# Designing a minibinder against a phage NinX family protein

How can a small protein cover exposed hydrocarbon while accommodating the charged groups beside it? This site on a phage NinX family protein poses that problem, with isoleucine and leucine lying next to lysine and arginine on a helical surface bordered by loops.

Target sequence: MKVSELKGPKLDYWVAQANILNGGAWKDIELRAYGTDCWTLHDRSDGMTHGWITENILDSIKIRRDLNLGQLGFHFWPSVDWQHGGPIIQNERITVSTHEPYGDESWRALHMRTMLTGPTPLIAAMRTYVASKYGEEVPDV

Starting binder, 88 residues: MKNLSPEERAKEARKKKIFAVLRRMLTAPPEESPAIFREALALAASIDEYAEAVEDFALDLDDQGYSKAKIQEFLVEQLILMSAYRRQ

A model of the two together, with the target as the first chain:
């Protein structure tokens, strides 16, 4: 898959993989498939699931209930939610800007000499973060 | 035959009434949603019980074959309504 075309849960998946590659708090996190376009964030250090990646709220409800997680897990959604994407932009020092013409490519993000675009600042930034780690293409997931 | 406690039976009865009100929100004009929300919330013992009923309702819609997009739109609206309620 071209990183420039990633969106939704597949983009969020590769952002999580990039976080794991960077290490730190993510070093023991393993992404486990949970059906189509759904993954759990499994922590090898304690054997527990700490979160999930999904496309929609309904799938999040299903995973949380299936795994009996209650309030202990979280939806990892950095391409949509500034609470998850913002810290990545800040910690990685990603530059984000917009230019005419407005549309699906109007936002640009720059990180470590890598530049990609997107329809929102978060999508552009998350694509650029992934590309700076993996290049222009990633495996299909 | 189910052996539900009196508390569990009362909760199920409230949930059925909440579902009936929420079904009206699926077809009502958007401007009616806040009033329908207040009516459904008033039937619940707490906002947390209401939130649980909303989740159960969404799962029921999925079982009935409603589209993921329609269910998502409904759930987003519920989050907005509940957030506004908590700010009061």

All structures, and all judgments of whether binding rises, falls or holds, are computed rather than measured. Each variant is built from the best design so far and compared with it, and its substitutions are carried forward only where stated.

## 1. Binder positions 55 and 58

Are lysine in place of Glu55 and valine in place of Ala58 a gain-of-affinity pair? No, predicted affinity falls sharply.

On helix 3, Glu55 forms salt bridges with target Arg64 and Arg65, while Ala58 grazes target Leu58. The variant cannot be placed reliably. Repulsion between lysine and the arginines is plausible, though valine's bulk may contribute.

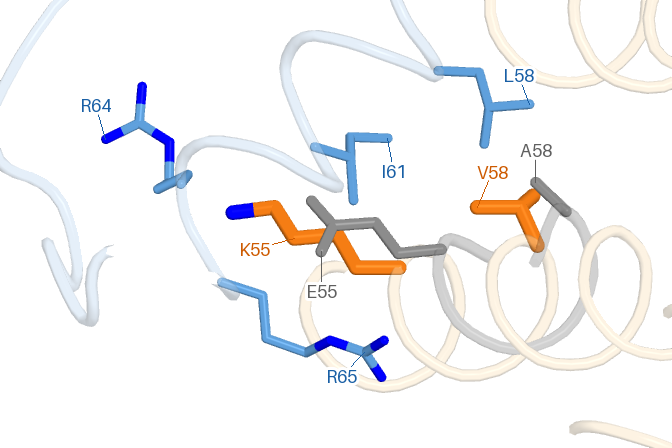
Lysine in place of Glu55 and valine in place of Ala58, with old side chains gray, new ones orange, and target Leu58, Ile61, Arg64 and Arg65 blue. Dashes in these pictures mark polar contacts in a single prediction; only those that persist from model to model count as bonds in the text.

## 2. Binder positions 62 and 72

Can histidine in place of Asp62, with asparagine in place of Gln72, be regarded as beneficial for engagement? No, the pair is predicted to be detrimental.

On helix 3, Asp62's salt bridge to target Lys62 becomes a hydrogen bond, probably a weaker attraction. On helix 4, asparagine keeps glutamine's hydrogen bond to the backbone of target Ile57 but stops packing against that residue. Either could matter.

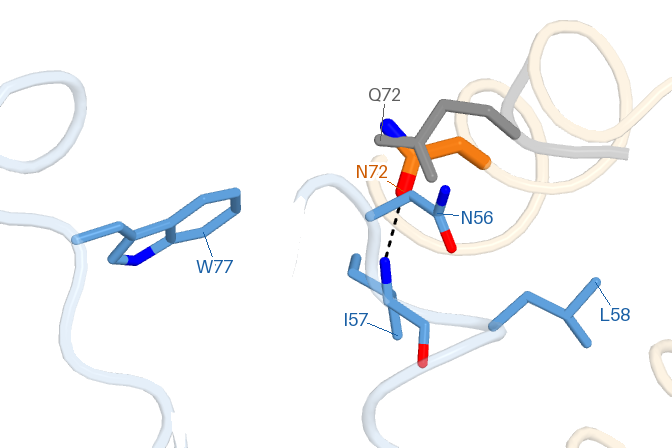
Asparagine in place of Gln72, near target Asn56 and Ile57.

## 3. Binder positions 52 and 75

With isoleucine in place of Glu52 and phenylalanine in place of Leu75, would binding suffer? Yes, modelled binding would suffer greatly.

Position 52, on helix 3, only brushes target Arg65 either way. Leu75, on helix 4, nestles against target Ile57, Leu58 and Ile61. Phenylalanine exchanges target Leu58 for target Leu72, and contacts with target Trp77 appear elsewhere, suggesting that the ring shifts the fit.

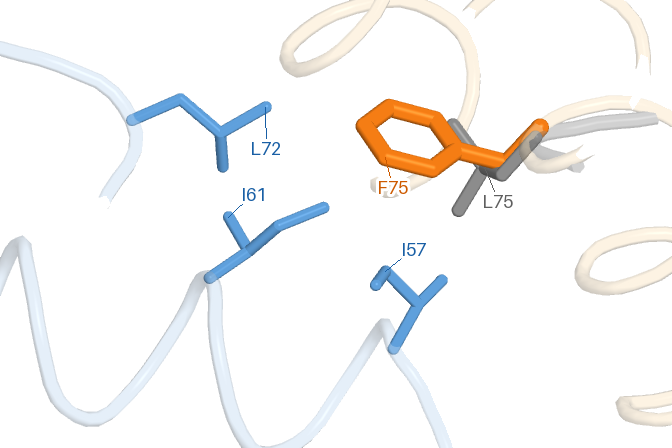
Phenylalanine in place of Leu75, near target Ile57, Ile61 and Leu72, with the old binder overlaid on the new pose.

## 4. Binder positions 55 and 75

Does isoleucine in place of both Glu55 and Leu75 impair binding? Yes, predicted binding is severely impaired.

No dependable complex emerges. Isoleucine cannot reproduce Glu55's salt bridges, and its branch near the backbone may fit poorly where Leu75 sits.

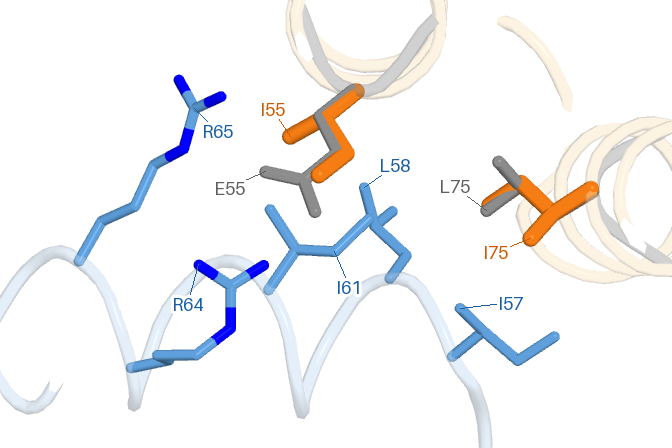
Isoleucine in place of Glu55 and Leu75, overlaid on the earlier pose near target Ile57, Ile61, Arg64 and Arg65.

## 5. Binder positions 52 and 72

Do lysine in place of Glu52 and leucine in place of Gln72 disrupt association? Yes, computed association weakens.

Leucine trades glutamine's packing and hydrogen bond with target Ile57 for contact with target Leu58. Lysine stays peripheral but brings positive charge near target Arg65. The effects cannot be separated.

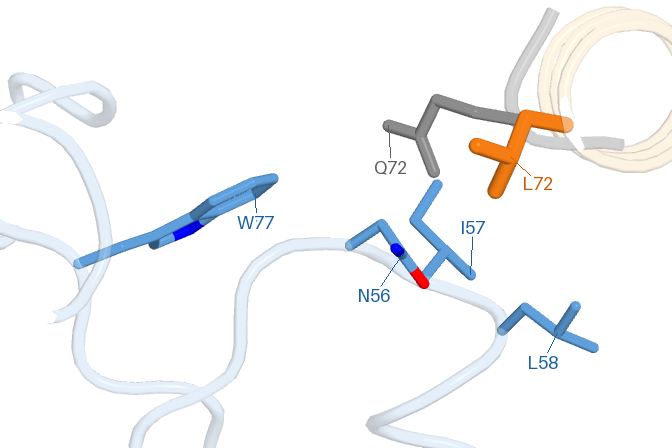
Leucine in place of Gln72, near target Asn56, Ile57 and Leu58.

## 6. Binder positions 71 and 72

Is binding lower or higher with glutamate in place of Ile71 and leucine in place of Gln72? Much lower, by prediction.

Ile71, on helix 4, covers target Leu58, where burying a carboxylate would probably be costly. Leucine also lacks glutamine's amide. The variant's own contacts are uncertain.

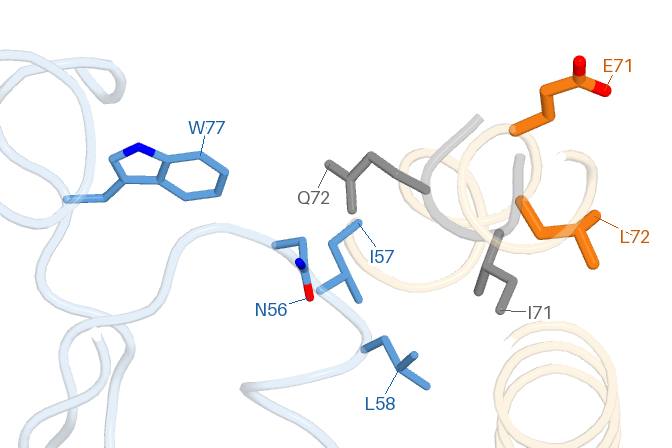
Glutamate in place of Ile71 and leucine in place of Gln72, overlaid on the earlier pose near target Ile57 and Leu58.

## 7. Binder positions 59 and 75

Do asparagine in place of Leu59 and valine in place of Leu75 bring a gain in affinity? No, expected affinity drops steeply.

Leu59, on helix 3, lies against target Ile61, Lys62 and Arg65. Both substitutions remove hydrocarbon from the interface, which may explain why the variant finds no convincing orientation.

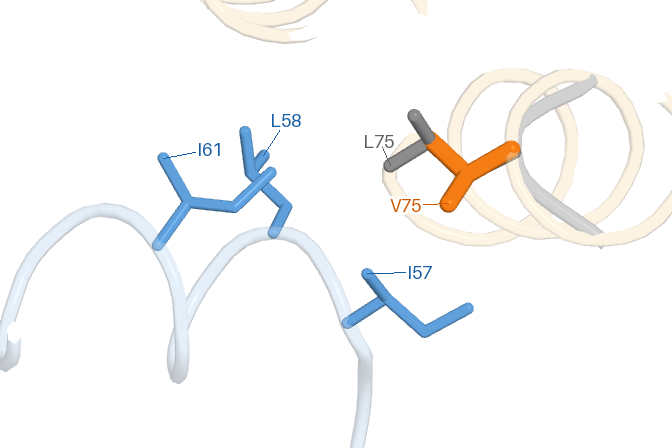
Valine in place of Leu75, overlaid on the earlier pose near target Ile57, Leu58 and Ile61.

## 8. Binder position 72

Can valine in place of Gln72 be regarded as beneficial? No, it is predicted to be essentially inconsequential.

Valine still touches target Asn56 but gives up the packing and hydrogen bond with target Ile57. That bond appears dispensable here, perhaps because an amide must shed water to form it.

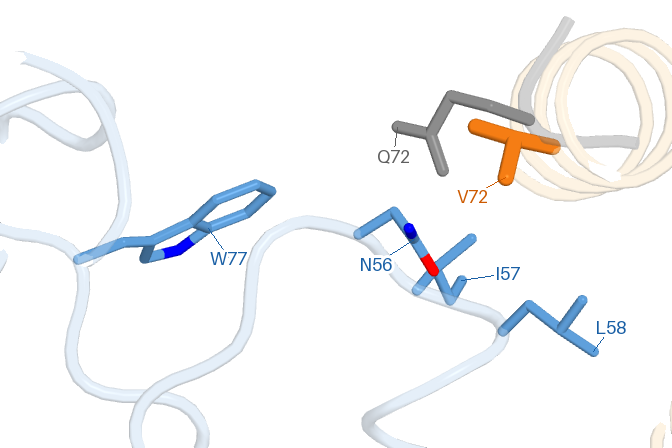
Valine in place of Gln72, near target Asn56 and Ile57.

## 9. Binder positions 56 and 75

With glutamate in place of Asp56 and tryptophan in place of Leu75, would binding suffer? Yes, predicted binding would suffer badly.

Asp56, on helix 3, pairs with target Arg65. Glutamate keeps the charge but lengthens the reach, while tryptophan may crowd the target's hydrophobic patch. Without a reliable complex, the cause remains unsettled.

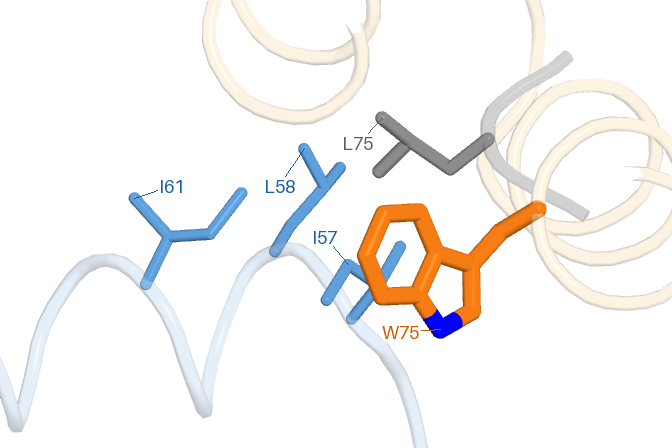
Tryptophan in place of Leu75, near target Ile57, Leu58 and Ile61.

## 10. Binder positions 52 and 58

Do alanine in place of Glu52 and leucine in place of Ala58 impair binding? Yes, modelled binding is heavily impaired.

Both original residues scarcely meet the target, and the variant has no trustworthy placement, so contacts do not explain this. Position 58 might lack room for leucine.

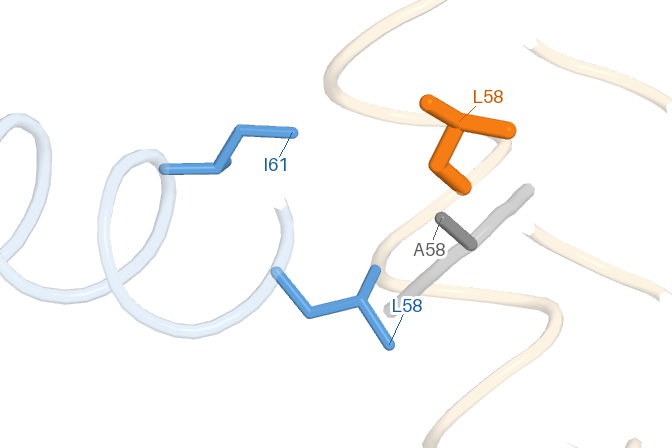
Leucine in place of Ala58, near target Leu58 and Ile61.

## 11. Binder position 59

Does isoleucine in place of Leu59 disrupt association? No, predicted association is about the same.

Isoleucine retains contact with target Arg65 but loses target Ile61 and Lys62. This position seems to tolerate a different hydrophobic shape of equal size.

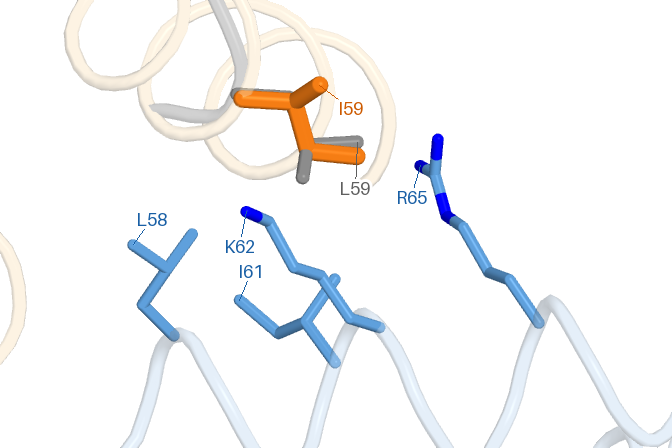
Isoleucine in place of Leu59, near target Ile61, Lys62 and Arg65.

## 12. Binder positions 52 and 75

Is binding lower or higher with leucine in place of Glu52 and isoleucine in place of Leu75? Far lower, as computed.

Position 52 remains marginal, though its charge is gone. Isoleucine keeps target Ile57 but loses target Leu58 and Ile61, while binder Gln72 shifts its packing from target Ile57 to Trp77. Poorer coverage of the hydrophobic patch probably contributes.

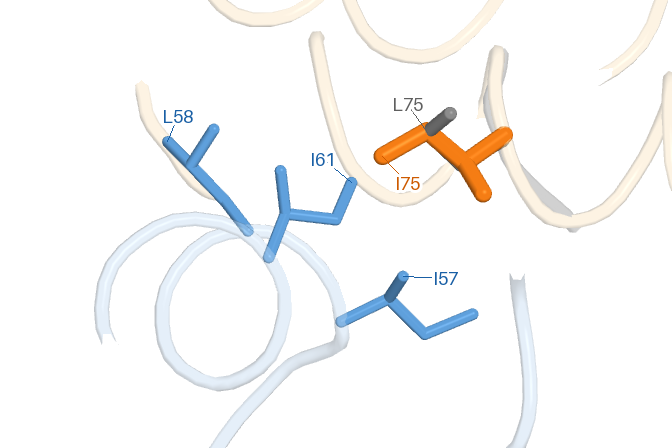
Isoleucine in place of Leu75, near target Ile57, Leu58 and Ile61, with the old binder overlaid on the new pose.

## 13. Binder positions 55 and 72

Are aspartate in place of Glu55 and asparagine in place of Gln72 a gain-of-affinity pair? Yes, predicted affinity improves, and both are carried forward.

Each side chain shortens by one carbon. Aspartate keeps target Ile61 and Arg64, gives up the bridge to target Arg65, and hydrogen-bonds to target Gln71. Asparagine loses packing against target Ile57 but bonds to the backbone of both that residue and target Leu58. Shorter chains may position their polar groups better and sacrifice less flexibility on binding.

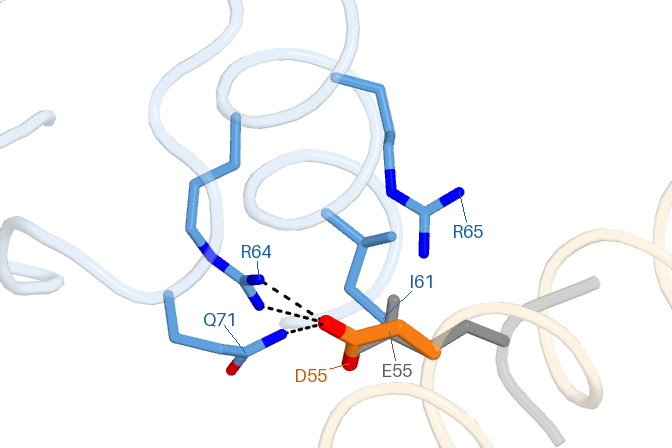
Aspartate in place of Glu55, near target Arg64, Arg65 and Gln71.

## 14. Binder positions 59 and 75

Can phenylalanine in place of Leu59, with glutamine in place of Leu75, be regarded as beneficial? No, the modelled effect is detrimental.

Phenylalanine exchanges target Arg65 for Leu58, and polar glutamine retains only target Ile57. Binder Asp62 loses its salt bridge, and binder Asn72 its bond to target Leu58. New packing elsewhere apparently fails to compensate.

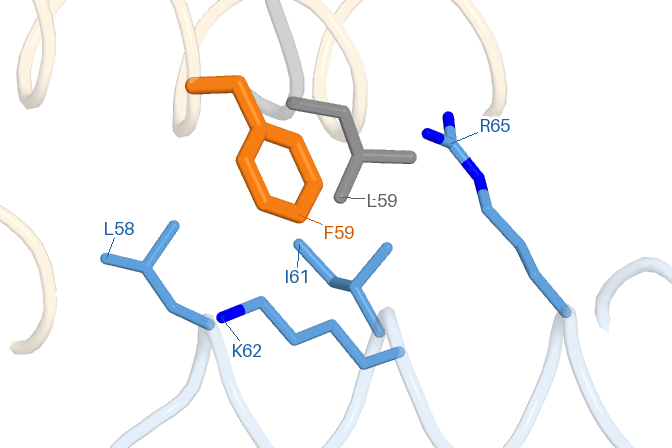
Phenylalanine in place of Leu59, near target Leu58, Ile61, Lys62 and Arg65.

## 15. Binder positions 55 and 62

With asparagine in place of both Asp55 and Asp62, would binding suffer? Yes, a large loss is predicted.

The amides preserve packing but lose the salt bridges to target Arg64 and Lys62 and the hydrogen bond to target Gln71. Since size hardly changes, charge probably matters at one or both positions.

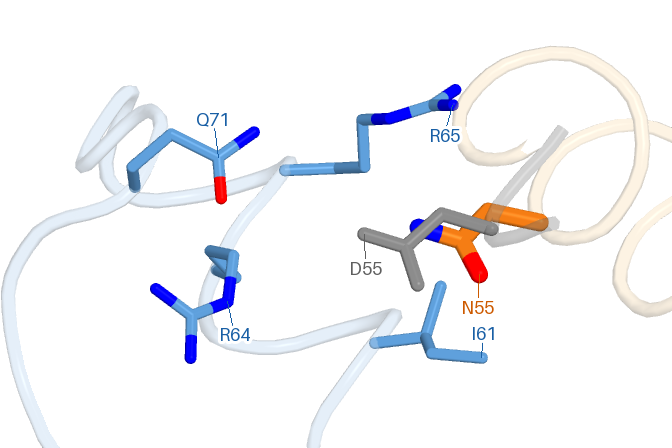
Asparagine in place of Asp55, near target Ile61, Arg64 and Gln71.

## 16. Binder position 83

Does arginine in place of Ser83 impair binding? No, it improves predicted binding and is carried forward.

Serine, on helix 4, makes no consistent contact. Arginine forms a salt bridge with target Asp81, and both hydrogen-bonds to and rests against target Gln83. Its length and charge appear to extend the interface.

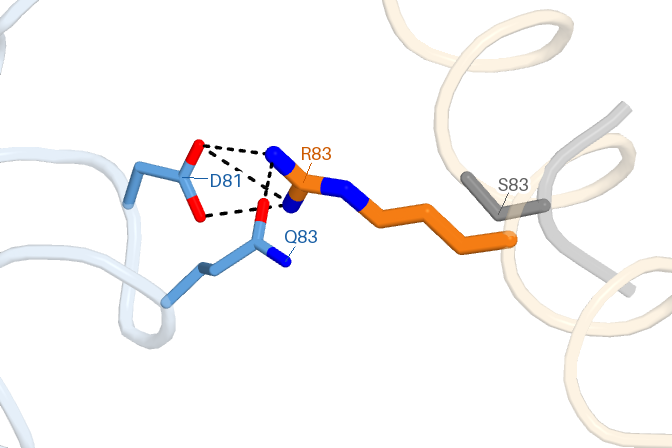
Arginine in place of Ser83, near target Asp81 and Gln83.

## 17. Binder position 55

Does glutamate in place of Asp55 disrupt association? Yes, computed association is strongly disrupted.

Glutamate regains target Arg65, and binder Val76 meets target Trp77, but the bond to target Gln71 disappears. This lone reversal favors aspartate in the present design, suggesting that carboxylate placement outweighs an extra salt bridge.

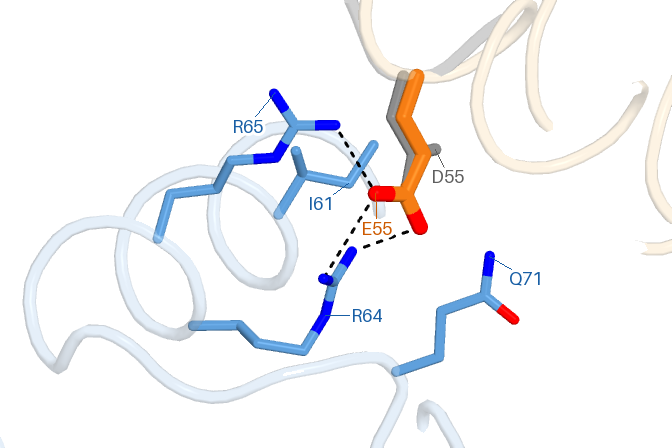
Glutamate in place of Asp55, near target Arg64, Arg65 and Gln71.

## 18. Binder positions 72 and 79

Is binding lower or higher with leucine in place of Asn72 and isoleucine in place of Leu79? It is predicted to be much lower.

Leucine touches target Asn56 and Leu58 but forfeits asparagine's backbone hydrogen bonds. Position 79, on helix 4, contacts target Ile57 either way. The lost bonds or altered shapes may contribute, although valine at 72 is tolerated without such bonding in the starting design.

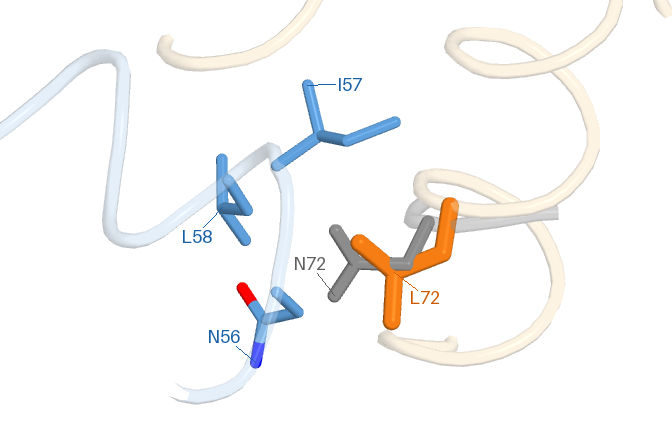
Leucine in place of Asn72, near target Asn56, Ile57 and Leu58.

## 19. Binder positions 55 and 68

Do glutamate in place of Asp55 and methionine in place of Lys68 bring a gain in affinity? No, modelled affinity falls greatly.

Methionine, on helix 4, removes a positive charge near target Lys62 but only skims target Asn56 and Asp59. Glutamate again trades target Gln71 for Arg65, and any relief of repulsion seems insufficient to offset it.

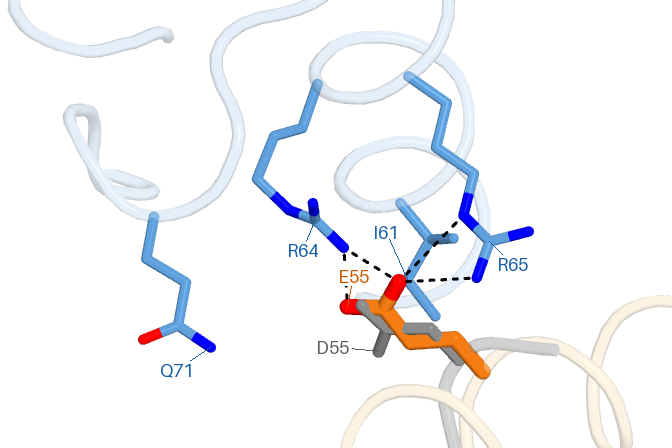
Glutamate in place of Asp55, beside target Ile61, Arg64, Arg65 and Gln71.

## What this target wants from a binder

The best design overall is variant 16, combining aspartate in place of Glu55, asparagine in place of Gln72 and arginine in place of Ser83. It is predicted to bind far better than the start, with a confidently modelled interface.

Final sequence: MKNLSPEERAKEARKKKIFAVLRRMLTAPPEESPAIFREALALAASIDEYAEAVDDFALDLDDQGYSKAKINEFLVEQLILMRAYRRQ

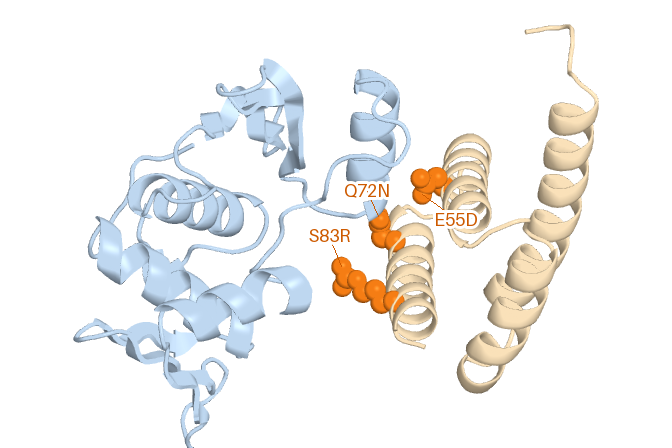
The final complex, with the target pale blue, the binder pale orange, and side chains that differ from the start as orange spheres.

The predictions favor aliphatic side chains at binder positions 59, 71, 75 and 79, covering target Ile57, Leu58 and Ile61. Position 59 accepts leucine or isoleucine. Every variant replacing Leu75 fares worse, though each carries a second substitution.

Around that patch, they favor well-placed polar groups on the binder: Asp55 for target Arg64 and Gln71, Asp56 for target Arg65, Asp62 for target Lys62, Asn72 for the target backbone, and Arg83 for target Asp81 and Gln83.

They disfavor lengthening binder Asp55. With less certainty, because the substitutions come in pairs, they also argue against removing the binder's acids at 52, 55 and 62, enlarging Ala58, or placing glutamate at 71 or leucine at 72.